The starting design is a 73-residue helical minibinder that lays its first helix against a helix and neighboring loop of its target, the UPF0102 protein SAMN05444921_105242 from Actinomycetes.

Target sequence: MNTTGALGRYGEELAARRLAAAGMDLLARNWRCGRAGEIDIVARDGDAIVVCEVKTRRGGPDGRTPFEHPMAAITPAKADRLRHLAACWLERHGGPPPPGGVRIDLVGVVVPRRGAPRVEHVTGVA

Starting binder sequence: SIRMAITRVAYRIFIRLLRFPNVPGAKKPRKEYKKLSKLFSAGDPKKDKKILKELKKVEKKAKKEIEKAKKAQ

Backbone model:
Amino acid sequence: MNTTGALGRYGEELAARRLAAAGMDLLARNWRCGRAGEIDIVARDGDAIVVCEVKTRRGGPDGRTPFEHPMAAITPAKADRLRHLAACWLERHGGPPPPGGVRIDLVGVVVPRRGAPRVEHVTGVA
Amino acid sequence: SIRMAITRVAYRIFIRLLRFPNVPGAKKPRKEYKKLSKLFSAGDPKKDKKILKELKKVEKKAKKEIEKAKKAQ
Repeated sequence: MNTTGALGRYGEELAARRLAAAGMDLLARNWRCGRAGEIDIVARDGDAIVVCEVKTRRGGPDGRTPFEHPMAAITPAKADRLRHLAACWLERHGGPPPPGGVRIDLVGVVVPRRGAPRVEHVTGVA
Repeated sequence: SIRMAITRVAYRIFIRLLRFPNVPGAKKPRKEYKKLSKLFSAGDPKKDKKILKELKKVEKKAKKEIEKAKKAQ
């Protein structure tokens, strides 16, 4: 948790830049639905509203970043919570239902001790 | 107006189905909503009253199936 303070803010900034570079319109960051929780990034990608989870990790002790899928999964429970938060967003921001529906994306950020961070954007993880 | 009513009912269906994505009994209302959403997006005003009527039926079905699933938890 506390390792995500400055590191998490950095990772979220990198994620936001990655999504914008992909042509997405960023609608909100760290958006809270009362006590129900928070969405890291809300964006529009064409006809879809995207709820993006950002996971930021430091690289390994040697600066190597071998991992199978530590950044690739959102649990079913988390996905349900994100859909609930997306519904909250839509209820408060009005408008017609998005024609492309709601999509959940993940951005994984690995920050090594030295060198450039690695950013991976996985669309439609749930 | 009828177009505004369509938007409101469609929105309620969309939100309800979004909040409860894993209700097997809602599979049919979900498919019917998708068909109707294509029709009302096409914007043929001659069909608006029928589309609204069908959307209200889909809303009732989705609500019923979701409430049934919540009770089974």

The binder's Tyr11 hydrogen-bonds to the backbone of target Leu90 and Glu91 and leans on Pro97. Beside it, Phe14 covers target Leu90, Pro97, Pro98, Gly101 and Val102, while Ile15 meets target Ala87, Leu90 and Glu91. Farther along the binder helix, Leu18 sits among target Arg83, Ala86, Ala87 and Val102, and Arg19 hydrogen-bonds to target His84. In the following binder loop, Pro21 touches target Arg83 and Asn22 hydrogen-bonds to target Asp80.

All structures and effects described here are computed, and none is confirmed by experiment. Each mutant is made from the best design so far, called the template, and compared with it.

The first mutant has leucine in place of Tyr11, and predicted binding is greatly improved. Leucine gives up the tyrosine's hydrogen bonds, keeps target Pro97 and reaches target Gly94, while binder Ala10 also settles against Pro97. A smaller aliphatic side chain probably fits beside this loop better than a rigid ring, enough to outweigh the lost bonds. This mutant becomes the template.

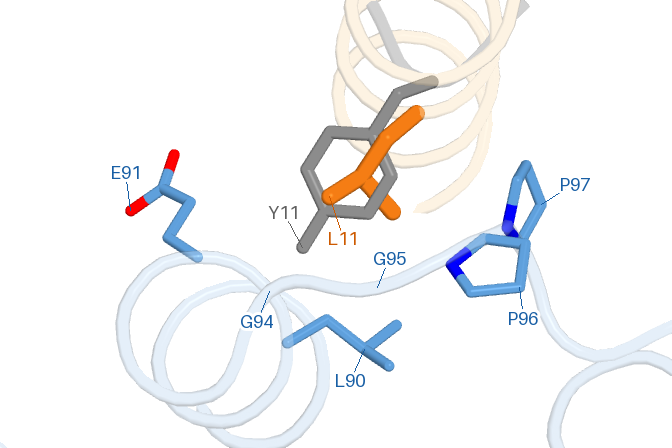
Leucine (new, orange) in place of Tyr11 (old, gray), with target residues including Leu90, Glu91, Gly94 and Pro97 in blue. Dashes in these pictures mark polar contacts in a single prediction; the discussion ignores those that don't recur across predictions.

With leucine in place of Arg19, predicted affinity is higher. In the template, the arginine lies against target His84 and Ala87 and forms a salt bridge with Glu91; leucine instead rests on target Arg83 and His84. Exposed salt bridges often contribute little, and the carbon-rich parts of arginine and histidine may offer a useful surface for nonpolar packing. Although binder Leu18 loses target Ala87, the mutation is carried forward, giving a template with Leu11 and Leu19.

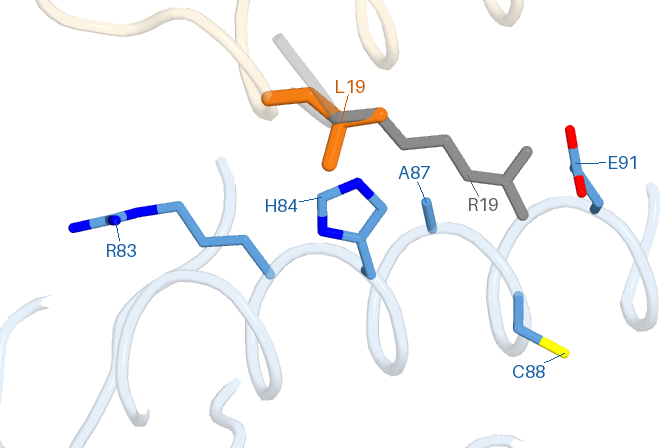
Leucine in place of Arg19, near target Arg83, His84, Ala87 and Glu91.

Phenylalanine in place of Leu19 makes the modelled interaction much weaker. The binder can no longer be placed reliably, so there are no new contacts to interpret. The ring may be too bulky for the spot that leucine occupies against target Arg83 and His84.

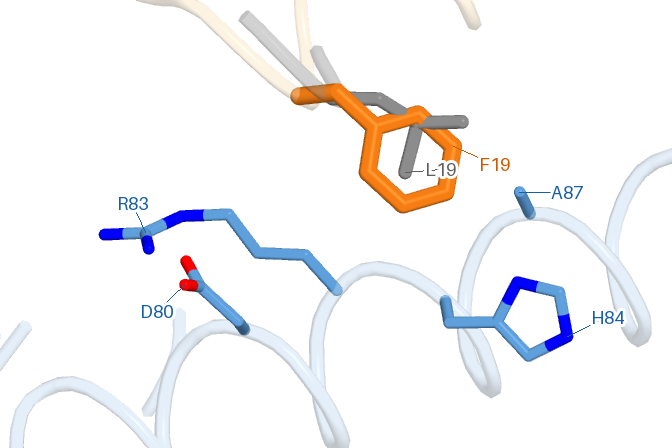
Phenylalanine in place of Leu19, with target Asp80, Arg83, His84 and Ala87.

The next mutant combines isoleucine in place of Thr7 with lysine in place of Glu32, and predicted binding is essentially unchanged. Isoleucine keeps the threonine's contact with target Pro96 and adds Gly95. Position 32, in the binder's second helix, has no consistent target partner with either charge. Neither mutation is kept.

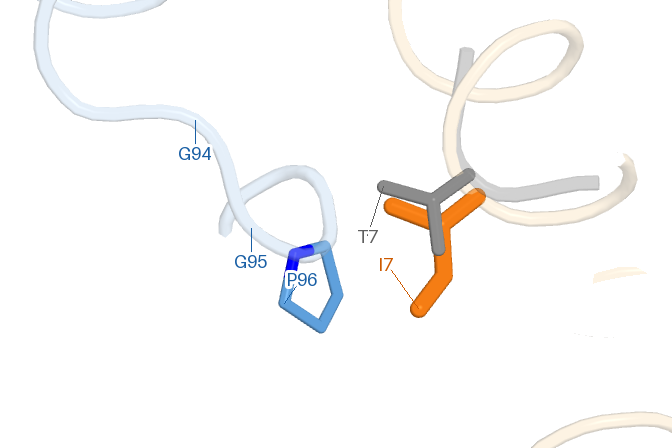
Isoleucine in place of Thr7, beside target Gly94, Gly95 and Pro96.

Lysine in place of Arg8, together with arginine in place of Lys71, leaves predicted affinity about the same. These positions, in the binder's first and third helices, make no lasting contact with the target before or after, and both stay positively charged. Binder Leu18 regains target Ala87 without evident benefit, and the template stands.

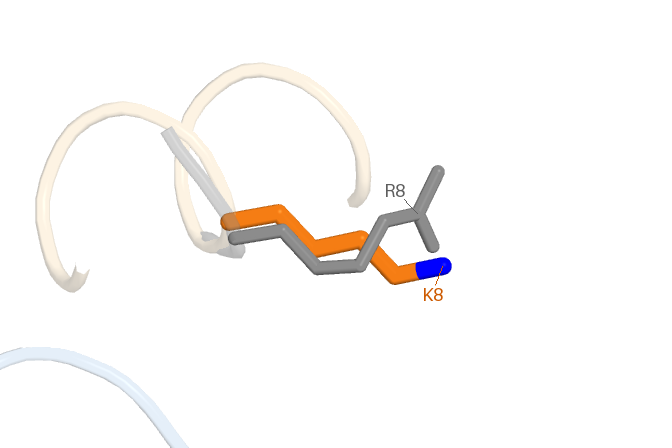
Lysine in place of Arg8, with no target residue near enough to be drawn.

For valine in place of Thr7, the predicted effect is roughly neutral, and the mutation is not kept. Like isoleucine, valine touches target Gly95 as well as Pro96. Position 7 seems to lie at the rim of the interface, where a little more nonpolar contact counts for little.

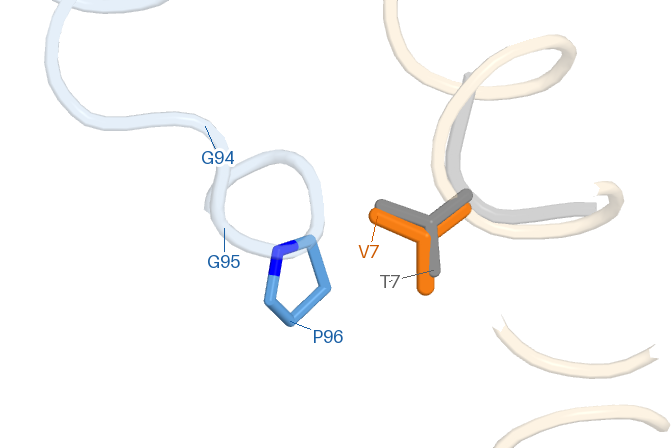
Valine in place of Thr7, beside target Gly94, Gly95 and Pro96.

With serine in place of Leu19, predicted binding is sharply reduced. Serine still touches target His84 but falls short of Arg83, and a contact gained between binder Leu11 and target Gly94 does not compensate. So small and polar a side chain probably offers too little packing surface.

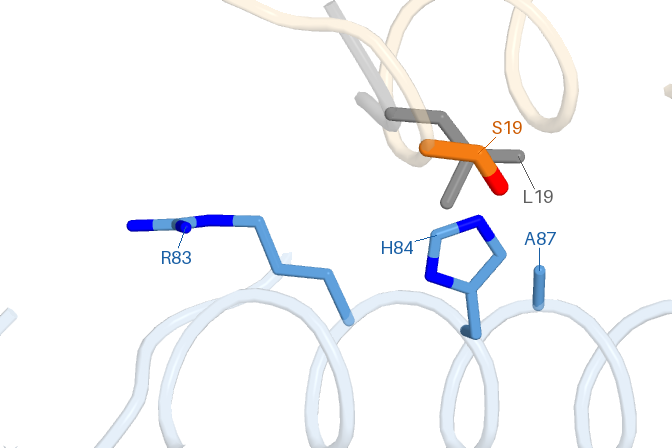
Serine in place of Leu19, with target Arg83, His84 and Ala87.

A mutant carrying valine in place of Leu11 and aspartate in place of Pro21 has lower predicted affinity. In the current template, Leu11 spans target Leu90 and Pro97, whereas valine reaches only Pro97. In the binder loop, aspartate loses the proline's glancing contact with target Arg83, and elsewhere binder Thr7 leaves target Pro96. This mutant alone cannot show which mutation is responsible.

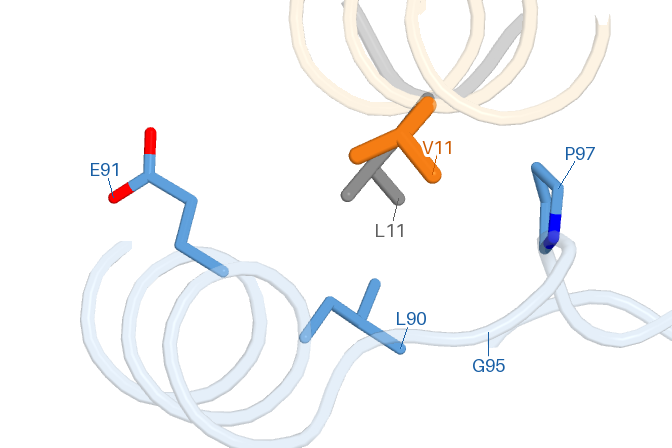
Valine in place of Leu11, with target Leu90, Glu91, Gly95 and Pro97.

Asparagine in place of Leu18 has a strongly negative predicted effect. The leucine lies against target Arg83 and Val102, and the mutant yields no dependable bound arrangement. Asparagine is not much smaller than leucine, so the likely problem is polarity: an amide is costly to bury without hydrogen-bond partners.

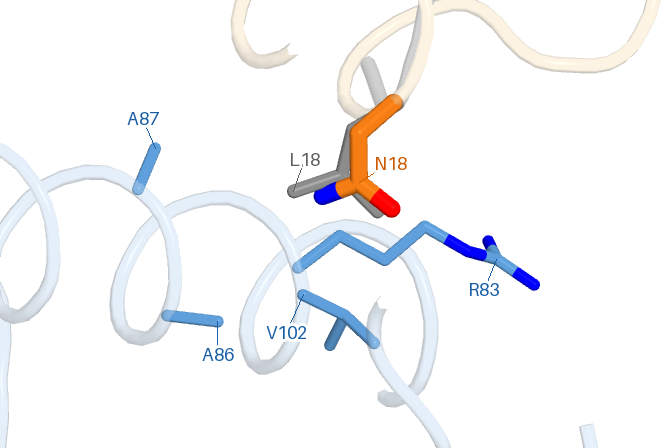
Asparagine in place of Leu18, among target Arg83, Ala86, Ala87 and Val102.

With threonine in place of Leu19, the modelled interaction is about as strong as before. Threonine keeps target His84 and loses Arg83, just as serine does, so that loss alone cannot explain serine's result. Threonine's extra methyl group may supply enough nonpolar surface, and binder Leu18 also picks up target Ala87. The template retains leucine.

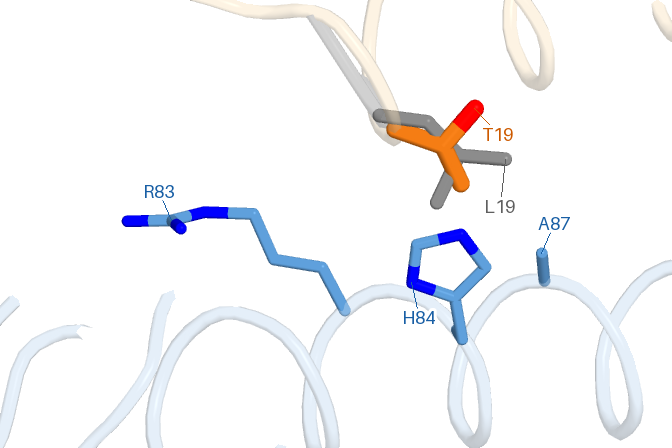
Threonine in place of Leu19, with target Arg83, His84 and Ala87.

Valine in place of Leu11, now on its own, reduces predicted binding. Again it holds target Pro97 but not Leu90, presumably because it is shorter, while binder Leu18 gains target Ala87. Valine is therefore sufficient to account for the earlier double mutant's decline, with no need to blame aspartate at binder position 21.

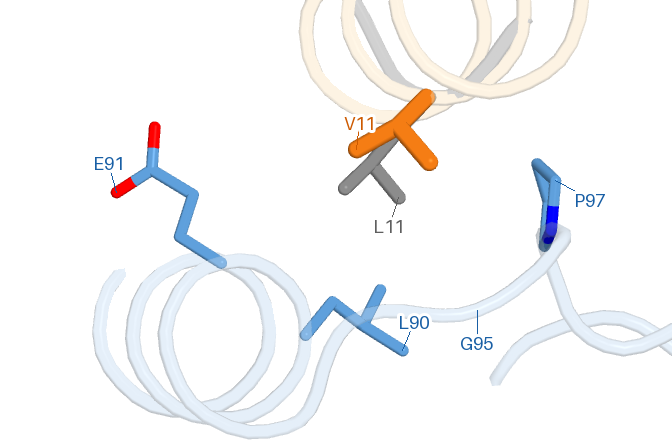
Valine in place of Leu11, near target Leu90, Glu91, Gly95 and Pro97.

When the binder has glutamate in place of Leu11, predicted affinity is far lower. Leucine's packing gives way to faint contacts with target Leu90, Glu91 and Pro97, and binder Thr7 loses target Pro96. A carboxylate is probably ill suited to this nonpolar patch, and target Glu91 may also repel it.

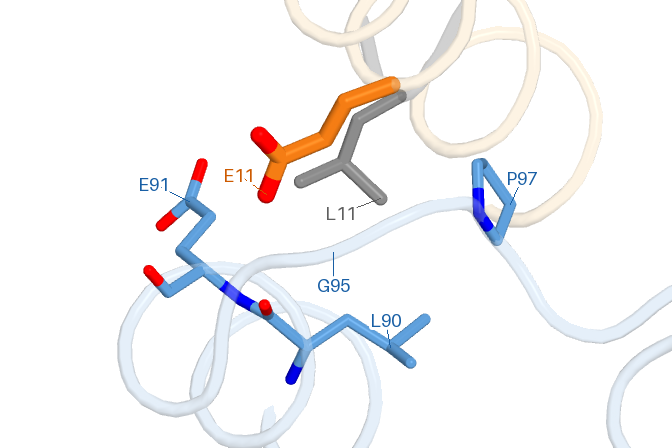
Glutamate in place of Leu11, with target Leu90, Glu91, Gly95 and Pro97.

Alanine in place of Ile15 greatly reduces predicted binding. The isoleucine rests on target Ala87 and Glu91, midway along the binder's contact face, and without it the binder's position becomes uncertain. Trimming the side chain to a methyl group likely leaves a gap between the two helices.

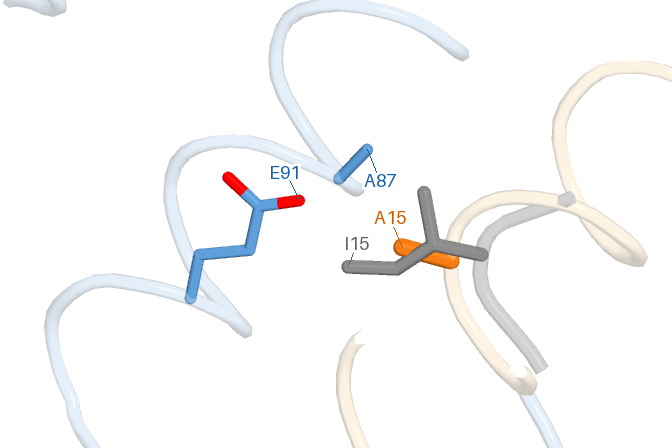
Alanine in place of Ile15, opposite target Ala87 and Glu91.

Tyrosine in place of Leu11 restores the starting residue, and the modelled interaction gets much weaker. The ring touches target Leu90 but not Pro97; binder Ala10 also loses Pro97, and binder Ile15 loses target Glu91. This agrees with the first mutant and suggests that reaching Leu90 is not enough if the side chain disturbs the packing around it.

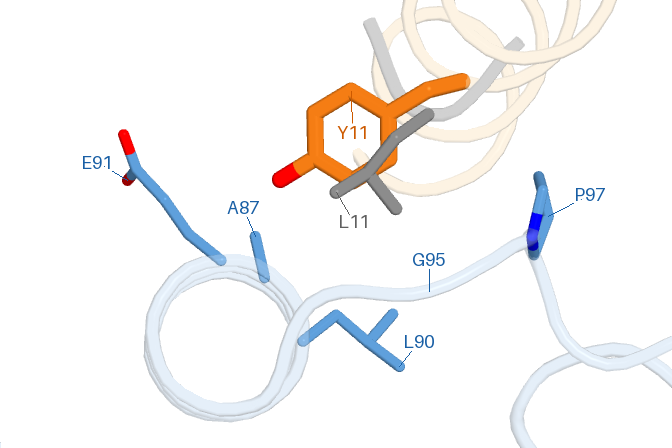
Tyrosine in place of Leu11, with target Ala87, Leu90, Glu91 and Pro97.

For proline in place of Leu11, the predicted effect is strongly negative. Proline keeps only target Pro97, and losses spread along the binder helix: Thr7, Ala10 and Leu19 part from target Pro96, Pro97 and Arg83, respectively. Proline lacks the backbone amide hydrogen that a helix relies on, so it may distort the whole contact face.

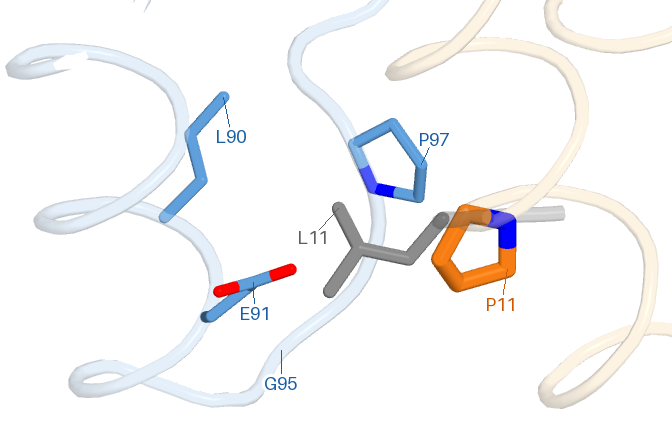
Proline in place of Leu11, with target Leu90, Glu91, Gly95 and Pro97.

Isoleucine in place of Leu11 lowers predicted affinity. As with valine, the contact with target Pro97 survives and the one with Leu90 is lost. Isoleucine has the same atoms as leucine but branches closer to the backbone, which suggests that shape matters here as well as hydrophobicity.

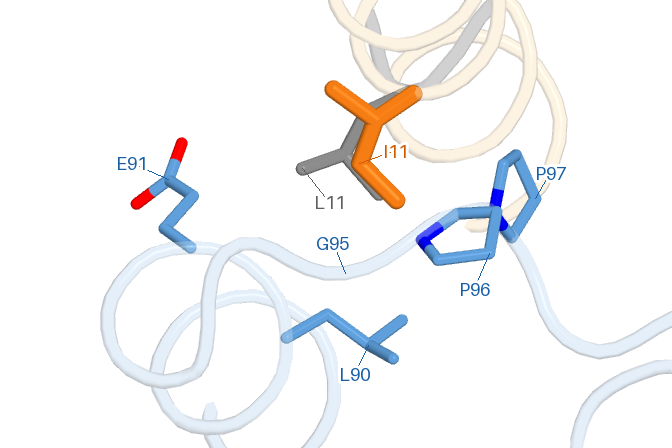
Isoleucine in place of Leu11, with target Leu90, Glu91, Pro96 and Pro97.

Another mutant pairs alanine in place of Phe14 with leucine in place of Ser41, and predicted binding is improved. Alanine gives up the ring's broad contacts and only grazes target Leu90. On the binder's second helix, leucine meets target Pro99, whereas serine has no regular partner. Binder Leu11 gains target Gly94 and binder Leu18 gains target Ala86 and Ala87, though binder Thr7 loses target Pro96. Removing the ring may let the binder settle closer, the new leucine may add useful packing, or both; neither is tested alone. Both mutations are kept.

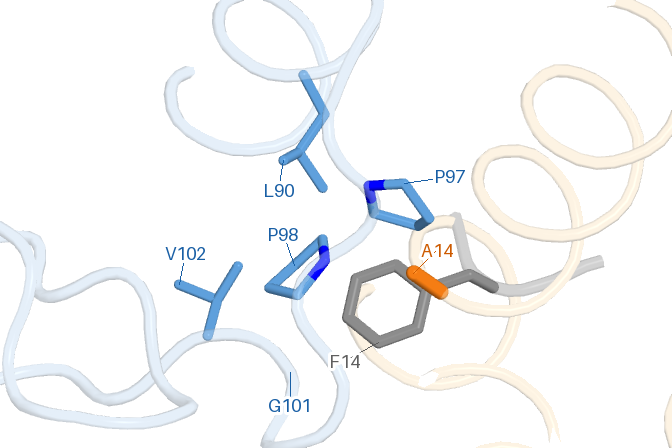
Alanine in place of Phe14, with target Leu90, Pro97, Pro98, Gly101 and Val102.

This mutant is the best design overall, with much higher predicted affinity than the start and a confidently modelled interface. It differs from the start at Leu11, Ala14, Leu19 and Leu41.

Final binder sequence: SIRMAITRVALRIAIRLLLFPNVPGAKKPRKEYKKLSKLFLAGDPKKDKKILKELKKVEKKAKKEIEKAKKAQ

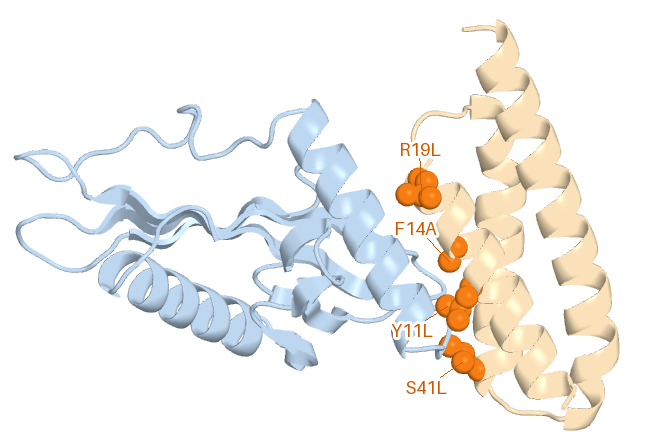
The whole final complex, with the target in pale blue, the binder in pale orange and the side chains that differ from the start as orange spheres.

Against this target, the predictions favor a nonpolar stripe of medium-sized side chains on the binder's first helix. Position 11 does best with leucine, lying between target Leu90, Gly94 and Pro97. Position 15 favors the bulk of isoleucine against target Ala87, Leu90 and Glu91, and position 18 a hydrophobic leucine against target Arg83, Ala86, Ala87 and Val102. Position 19, beside target His84, accepts leucine or threonine.

The predictions also favor Ala14 and Leu41 as a pair. With them, the binder's second helix lines the target's proline-rich loop: Tyr33 hydrogen-bonds to the backbone of target Pro98, Phe40 rests on target Pro97, and Tyr33, Lys34, Ser37, Lys38 and Leu41 gather around target Pro99. Binder Lys38 also forms a salt bridge with target Asp47.

For predicted affinity, the binder residues to avoid are tyrosine, glutamate and proline at position 11 and, less severely, valine and isoleucine there; alanine at 15; asparagine at 18; and phenylalanine, serine or arginine at 19. On this surface, well-fitted aliphatic packing appears to count for more than large rings or the starting design's polar bonds at positions 11 and 19.